Substitutions in a minibinder against a DUF3024 domain-containing protein

The target is a DUF3024 domain-containing protein from Planctomycetia: MKSSKSGGRKSSGSGKGQGGAVAAPRPVILDFVQNRIAAYDGMMGGGVGVRKDRHGYTLFREDCGEPLARLRPQADGRFAVLYWNVFNERWRSVGDFGDVVLTLDDALEYIAKDPMDCFWR

The starting minibinder is: MLREIFRKIKKLVAEIAKNNGDPLIKDLIRNRAAKEAKRLYEEGVDPEEILRQAKELIKKLEKKFLKLKNQ

Computed backbone of the complex, before any changes:
Amino acid sequence: MKSSKSGGRKSSGSGKGQGGAVAAPRPVILDFVQNRIAAYDGMMGGGVGVRKDRHGYTLFREDCGEPLARLRPQADGRFAVLYWNVFNERWRSVGDFGDVVLTLDDALEYIAKDPMDCFWR
Amino acid sequence: MLREIFRKIKKLVAEIAKNNGDPLIKDLIRNRAAKEAKRLYEEGVDPEEILRQAKELIKKLEKKFLKLKNQ
Repeated sequence: MKSSKSGGRKSSGSGKGQGGAVAAPRPVILDFVQNRIAAYDGMMGGGVGVRKDRHGYTLFREDCGEPLARLRPQADGRFAVLYWNVFNERWRSVGDFGDVVLTLDDALEYIAKDPMDCFWR
Repeated sequence: MLREIFRKIKKLVAEIAKNNGDPLIKDLIRNRAAKEAKRLYEEGVDPEEILRQAKELIKKLEKKFLKLKNQ
């Protein structure tokens, strides 16, 4: 019977959505946001990776690993948009009043347009 | 050393943009110049050439941000 089961690597069919736990029906995403970021990146030509951790969603350039932006979820469902500051070695806000807080789609557009020239270069 | 280059970039921004920009804009200019300097440093570019390029980049960024304000 072991050969008919094809091994652990092949438990892929349902594993992605359920791999770690009995999640709440609301998919905290199991990557809704991450999937949206990846889809937006693909539409724009690719090259941006995304990872999720306790700080939010960190975007980075795949070719060099350099940080690009961070999206920090807010209680109201929007995201604070941050850039990496190399002097302080910290993520910092880009807005005139400290914070740029936008919906996910608006935040992705803001990063792509990069009006303050602080994400891509 | 890269830290010395960063200190000199901070001084260049203070000189070039001393009459302009709120502190946030200067911080963004400084950070952008530092990121480029780090890239050049890792490529082995001579520190004096790094700083020459940083000076030109800082001037360019100040002009860019002035244009954005005037829109």

All structures and outcomes here are computed rather than measured, so every verdict on binding is a prediction drawn from a modeled interface.

The first design changes the binder's F to W at position 6, D to E at 27, K to Q at 38 and K to D at 64. F6 rests on the target's V86 and F87, D27 bonds to its Y83, N85 and R92, and both lysines only graze it. Is it true that predicted recognition suffers? True, it does. No reliable pose emerges, no single substitution can be blamed, and the starting design remains the incumbent, the best so far.

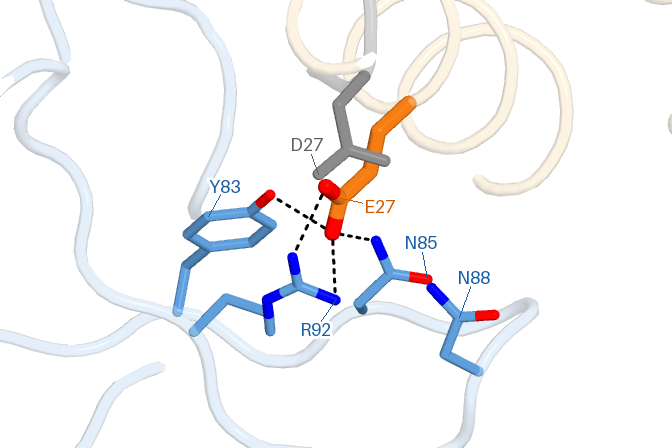
D to E at position 27 near target Y83, N85 and R92, with the old side chain gray, the new one orange and target residues blue. Each close-up shows one of several predicted models, with close polar atoms joined by dashes; some don't hold up in repeat predictions, and the text doesn't count them.

Does changing L to S at position 28, R to M at 30, A to Y at 34 and F to L at 65 make the modeled association less stable? L28 lies against the target's Y83, M116 and C118, R30 and A34 against its F87, and F65 against its M116. Yes, predicted stability falls. The binder cannot be placed with confidence, though thinner hydrophobic cover for target M116 may contribute.

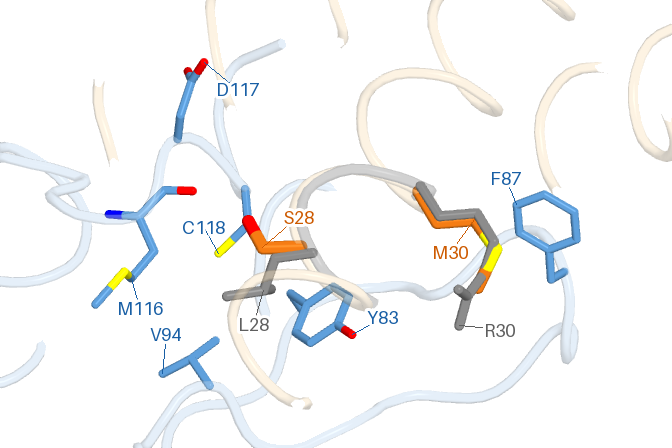
L to S at position 28 and R to M at 30, overlaid on the earlier pose, near target Y83, F87 and M116.

The binder's F65 leans on target M116. Which is predicted to bind more tightly, the incumbent or a design with F to Y at position 65? The tyrosine design, which becomes the incumbent. Its ring keeps the packing and adds hydrogen bonds to the backbone of target M116 and D117, the likely source of the gain. Elsewhere, binder K10 reaches target F87, while binder D27 loses its bond to target N85.

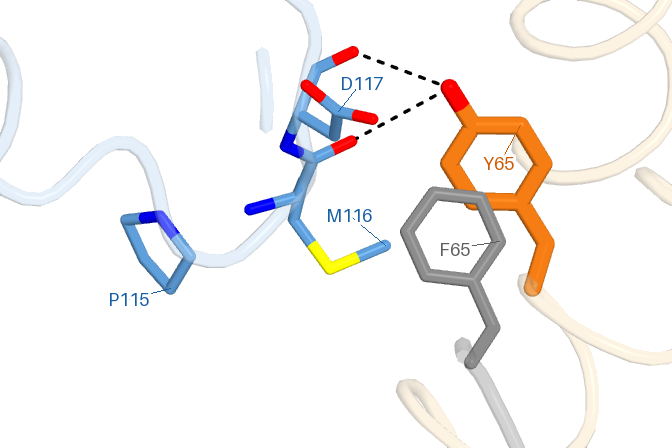
F to Y at position 65, beside target P115, M116 and D117.

Binder Y65 now both packs against target M116 and bonds to the nearby backbone. Will the target be bound less tightly in the model after Y to S at position 65? Yes, far less tightly, and no dependable pose is found. Serine keeps a hydroxyl but is probably too short to reach that backbone or cover the methionine.

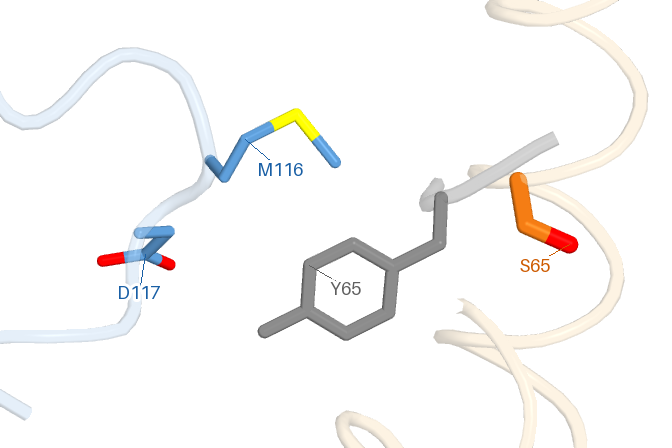
Y to S at position 65, overlaid on the earlier pose, beside target M116 and D117.

Which way does predicted affinity move with L to H at position 24, R to F at 39, L to K at 61 and Y to F at 65? In the incumbent, L24 touches target V94 and D96, R39 and L61 have no lasting contact, and Y65 holds target M116 and D117. It moves upward, and all four substitutions carry forward. H24 hydrogen-bonds to the backbone of target V94, F39 lies against target R121, and K61 forms a salt bridge with target D117. Binder K35 and K64 also gain backbone bonds, to target C118 and P115 respectively. Together these gains seem to outweigh the losses, which include the tyrosine's hydrogen bonds, although F65 still covers target M116.

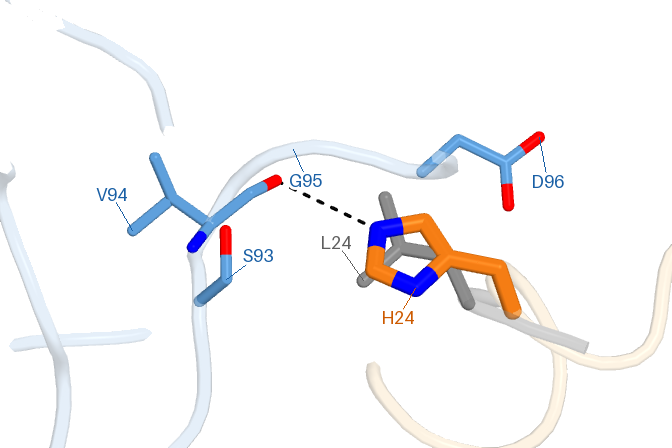
L to H at position 24, beside target V94, G95 and D96.

The binder's N31 hydrogen-bonds to the backbone of target V86, and its K35 to that of target C118 and F119. N to Y at position 31 with K to L at 35 would impair predicted recognition: true or false? True. Y31 packs broadly and bonds to the backbone of target C118, but L35 keeps only the packing against target V86. Leucine's side chain cannot donate hydrogen bonds, which may be part of the cost.

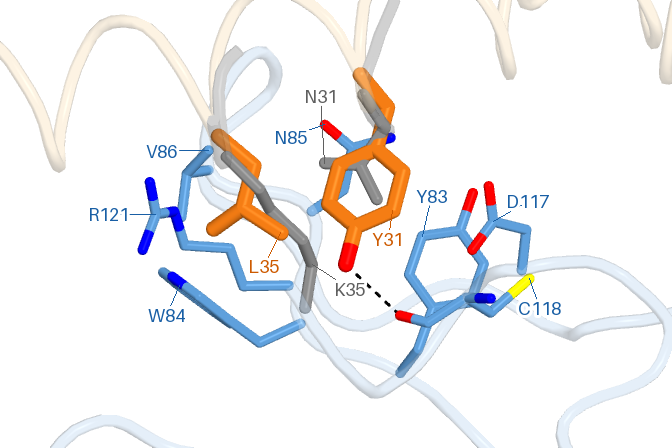
N to Y at position 31 and K to L at 35, near target Y83, N85, V86 and C118.

Consider R to W at position 3, R to N at 32, K to F at 35 and E to Y at 36. R3 has no regular partner on the target, R32 and E36 both engage target R121, and K35 bonds to the target's backbone. Is the association expected to be less stable? Yes, much less. No trustworthy pose remains to explain it, but removing three charged contact residues at once is a plausible cause.

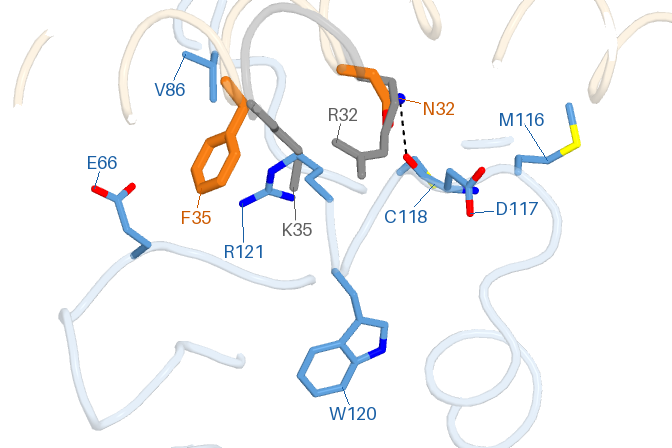
K to F at position 35 and R to N at 32, near target V86, C118 and R121.

The binder's E36 forms a salt bridge with target R121. Between the incumbent and a design with only E to Y at position 36, which is modeled as the tighter binder? The incumbent. Y36 finds no lasting contact, and binder D27 loses its salt bridge to target R92. A bulky, neutral ring may suit this spot poorly, though the contacts do not settle the cause.

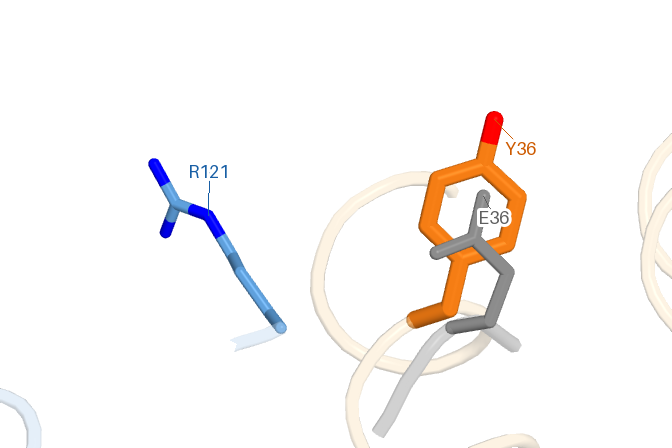
E to Y at position 36, with target R121.

Will the predicted hold on the target loosen after R to P at position 30, R to Y at 32, F to M at 39 and K to Q at 64? R30 touches target F87, R32 and F39 meet target R121, and K64 bonds to target P115 and D117. Yes, greatly, and the model cannot place the binder reliably. Proline may distort the second helix, which supplies most of the interface, but its effect is not isolated.

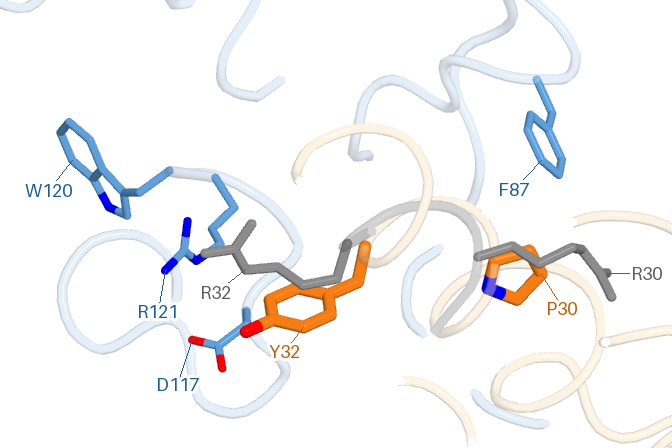
R to Y at position 32 and R to P at 30, near target F87, D117 and R121.

Binder F39 lies against target R121. In which direction does F to Y at position 39 shift computed affinity? Neither; it stays about the same, and the incumbent is kept. Y39 meets the same arginine, suggesting that the flat ring does the work and the hydroxyl adds little.

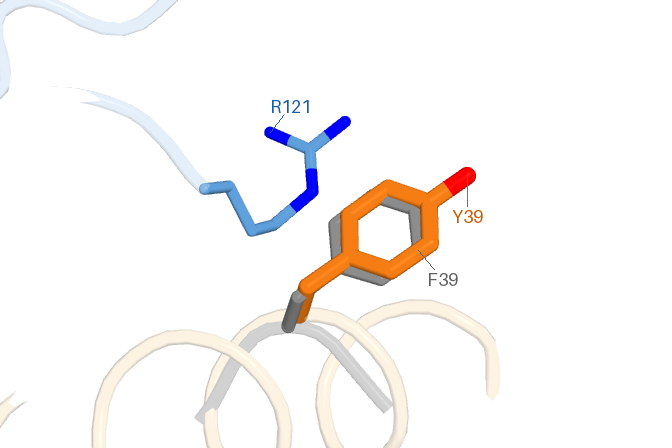
F to Y at position 39, with target R121.

Take R to N at position 3, D to Q at 27, K to W at 35 and K to R at 61. R3 makes no stable contact, D27 bonds to target N85 and R92, K35 to the target's backbone, and K61 to target D117. Is it true that modeled recognition is impaired? True, and severely. N3 stays free, Q27 bonds to target Y83, and R61 keeps the salt bridge. W35 spreads over target E66, W84 and V86 without the lysine's backbone bonds, and binder K64 loses its bond to target P115. Those missing bonds may account for some of the drop.

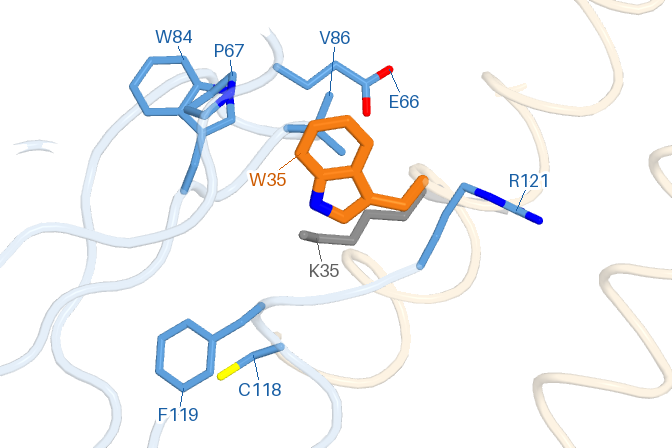
K to W at position 35, near target E66, W84, V86 and C118.

Binder H24 bonds to the backbone of target V94, and binder K38 pairs with target E66. Does H to N at position 24 with K to Y at 38 destabilize the predicted association? Yes, it becomes less stable. N24 only brushes target R92, G95 and D96, and Y38 has no consistent partner. Losing the backbone bond, the salt bridge or both could be responsible.

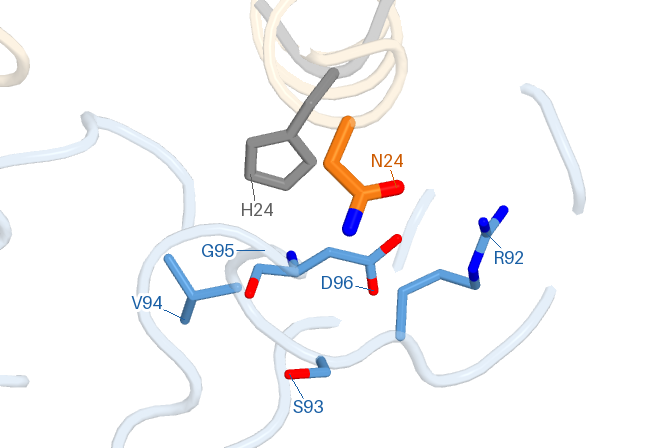
H to N at position 24, near target R92, V94, G95 and D96.

Compare the incumbent, whose E36 pairs with target R121, with a design carrying E to D at position 36. Which is expected to bind more tightly? Neither; they look equivalent, and the incumbent stays. The shorter D36 loses the salt bridge, while binder R32 gains bonds to target D117 and W120. The bridge therefore seems dispensable, though keeping a negative charge here may explain why aspartate fares better than tyrosine.

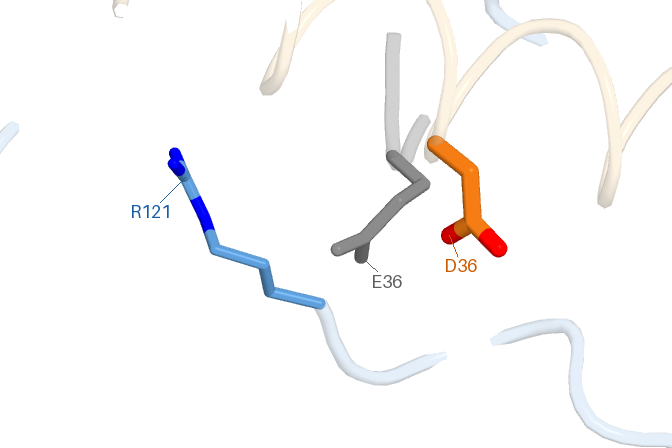
E to D at position 36, with target R121.

Binder D22 sits in a loop near the like-charged target D96, and binder A34 rests on target F87. Will the target be bound less tightly after D to Y at position 22 and A to I at 34? Yes, according to the prediction. Y22 makes no lasting contact, while I34 presses on target V86 and F87. Binder F6 loses its contact with target V86, so the bulkier isoleucine may be crowding this patch.

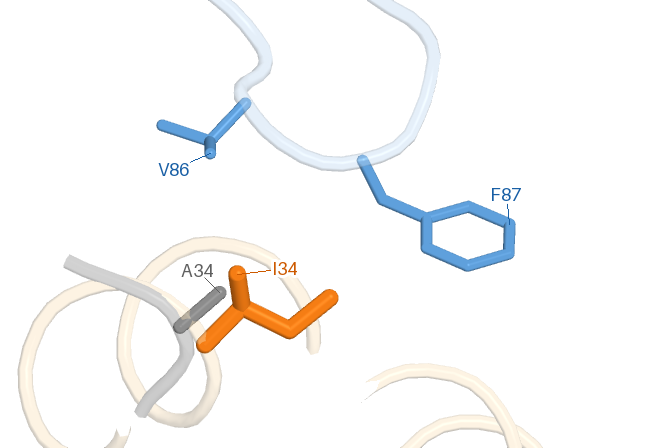
A to I at position 34, beside target V86 and F87.

Where does predicted affinity go with K to R at position 35 and F to R at 39? K35 bonds to the backbone of target C118 and F119, and F39 covers target R121. It goes down. R35 touches target V86 but lacks the backbone bonds, suggesting that positive charge alone is not enough. R39 scarcely reaches target R121, which may repel it.

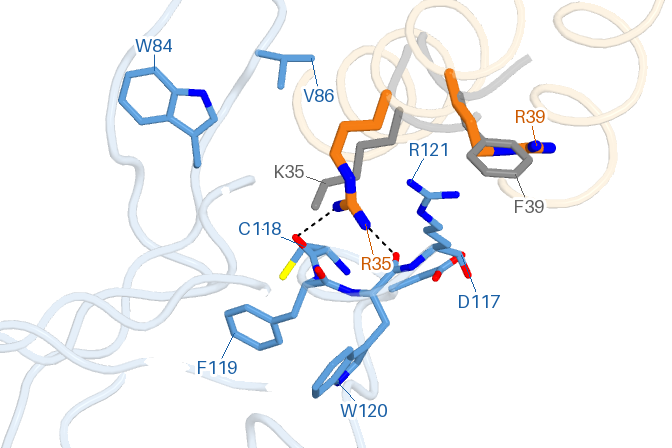
K to R at position 35 and F to R at 39, near target V86, C118, F119 and R121.

Binder F6 spans target V86 and F87, and binder H24 engages target V94 and D96. F to Y at position 6 with H to I at 24 would impair computed recognition: true or false? True. Y6 keeps only target F87, and I24 makes just glancing contact. Isoleucine cannot replace the histidine's hydrogen bond, though either substitution could bear the cost.

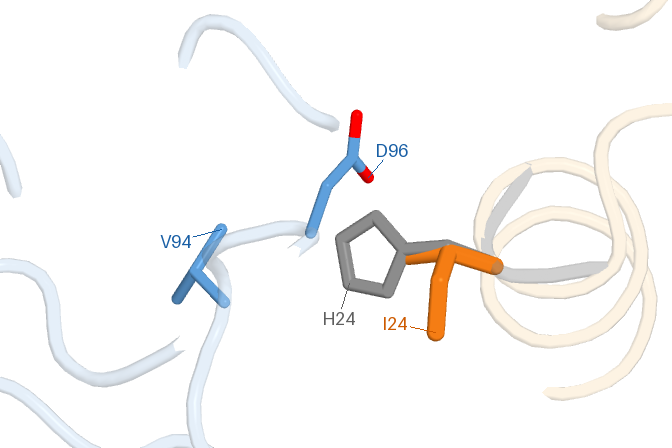
H to I at position 24, with the old binder overlaid on the new pose, beside target V94 and D96.

Is the modeled association less stable after F to Y at position 6, H to D at 24, D to F at 27 and F to Y at 39? F6 touches target V86 and F87, H24 target V94 and D96, D27 target N85 and R92, and F39 target R121. Yes, far less stable, with no credible pose to inspect. Y39 is tolerated alone, so the others are likelier causes, perhaps including repulsion between D24 and target D96.

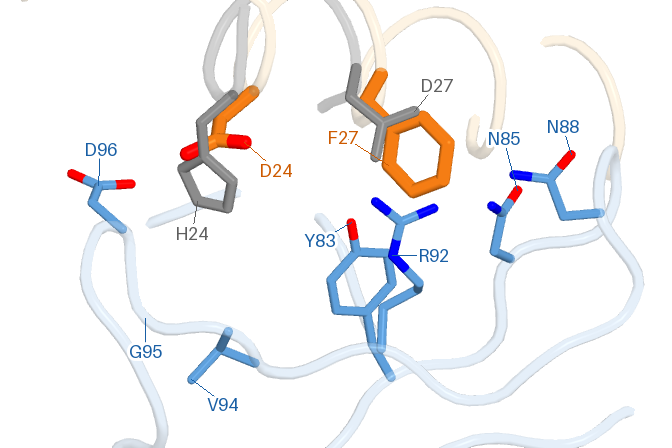
D to F at position 27 and H to D at 24, near target N85, R92, V94 and D96.

Another design changes R to K at position 3, A to Y at 34, K to F at 38 and K to R at 61. R3 has no steady partner, A34 meets target F87, and K38 and K61 pair with target E66 and D117 respectively. Is this design or the incumbent predicted to bind more tightly? The incumbent, by a wide margin. The new pose is too uncertain to interpret, but tyrosine may be too large for position 34, and F38 cannot form a salt bridge.

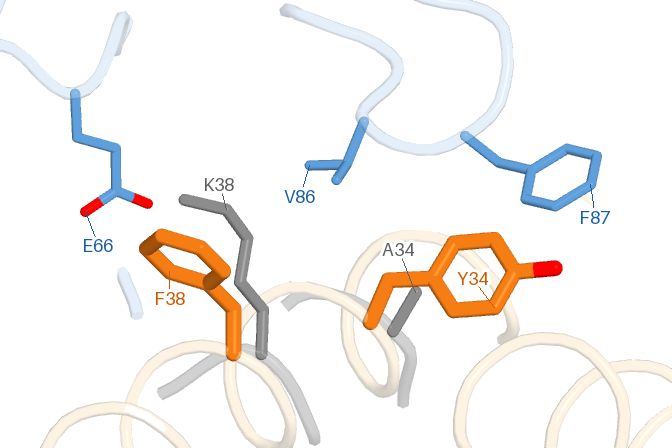
A to Y at position 34 and K to F at 38, near target E66, V86 and F87.

Will the target be held less tightly after D to S at position 22 and A to G at 34? D22 lies near the negative charge of target D96, and A34 against target F87. No, it is predicted to be held more tightly, and both substitutions carry forward. S22 only grazes target D96, and G34 lightly touches target V86 and F87. Relief of charge repulsion, extra room for the target's ring, or both may explain the gain, which comes even though binder D27 loses its bonds to target N85 and R92.

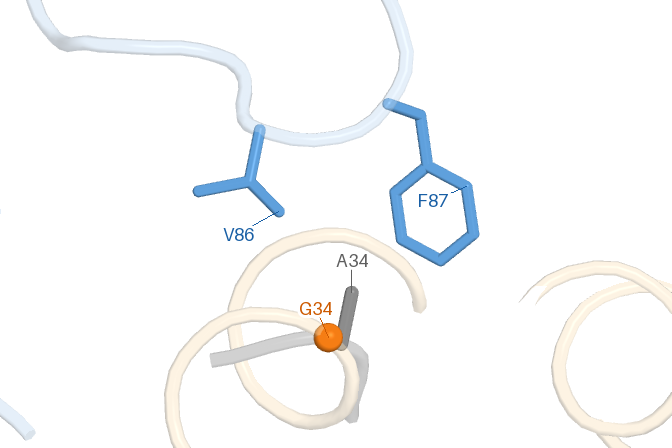
A to G at position 34, beside target V86 and F87.

This design is the best overall, with a confidently modeled interface and far better predicted binding than the start. It differs from the start at S22, H24, G34, F39 and K61, and its sequence is: MLREIFRKIKKLVAEIAKNNGSPHIKDLIRNRAGKEAKFLYEEGVDPEEILRQAKELIKKKEKKFLKLKNQ

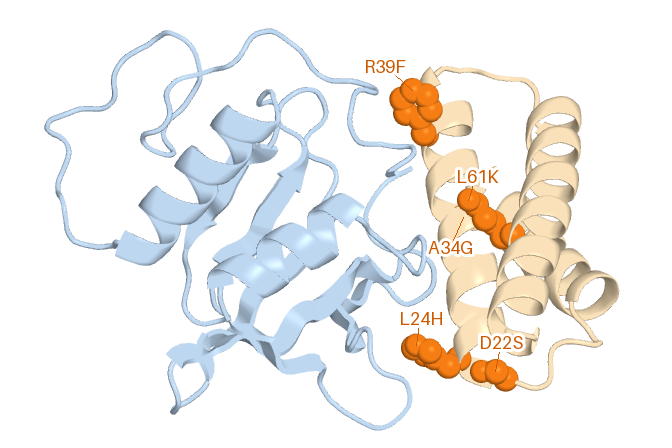
The whole final complex, with the target pale blue, the binder pale orange and the side chains that differ from the start as orange spheres.

The predictions favor a binder that covers two hydrophobic patches. Binder F6, I9 and the long side chains of K10 and R30 gather around target F87, with F6 also reaching target V86, and a very small residue at position 34 appears to leave the room they need. Binder L28 covers target Y83 and M116, and the methionine also takes an aromatic ring at position 65. The best design has phenylalanine there, although tyrosine does better in the one direct comparison.

Around these patches, the models favor side chains that hydrogen-bond to the target's backbone: histidine at 24 for target V94, asparagine at 31 for target W84 and V86, lysine at 35 for target C118 and F119, and lysine at 64 for target P115. They also favor positive charges at 61 and 64 beside target D117, and an aromatic ring at 39 joining binder R32 against target R121.

The predictions argue against serine at 65 and tyrosine at 36. Less certainly, since these substitutions come in groups, they argue against acidic residues near target D96, bulk at 34, proline in the second helix and replacing the lysine at 35.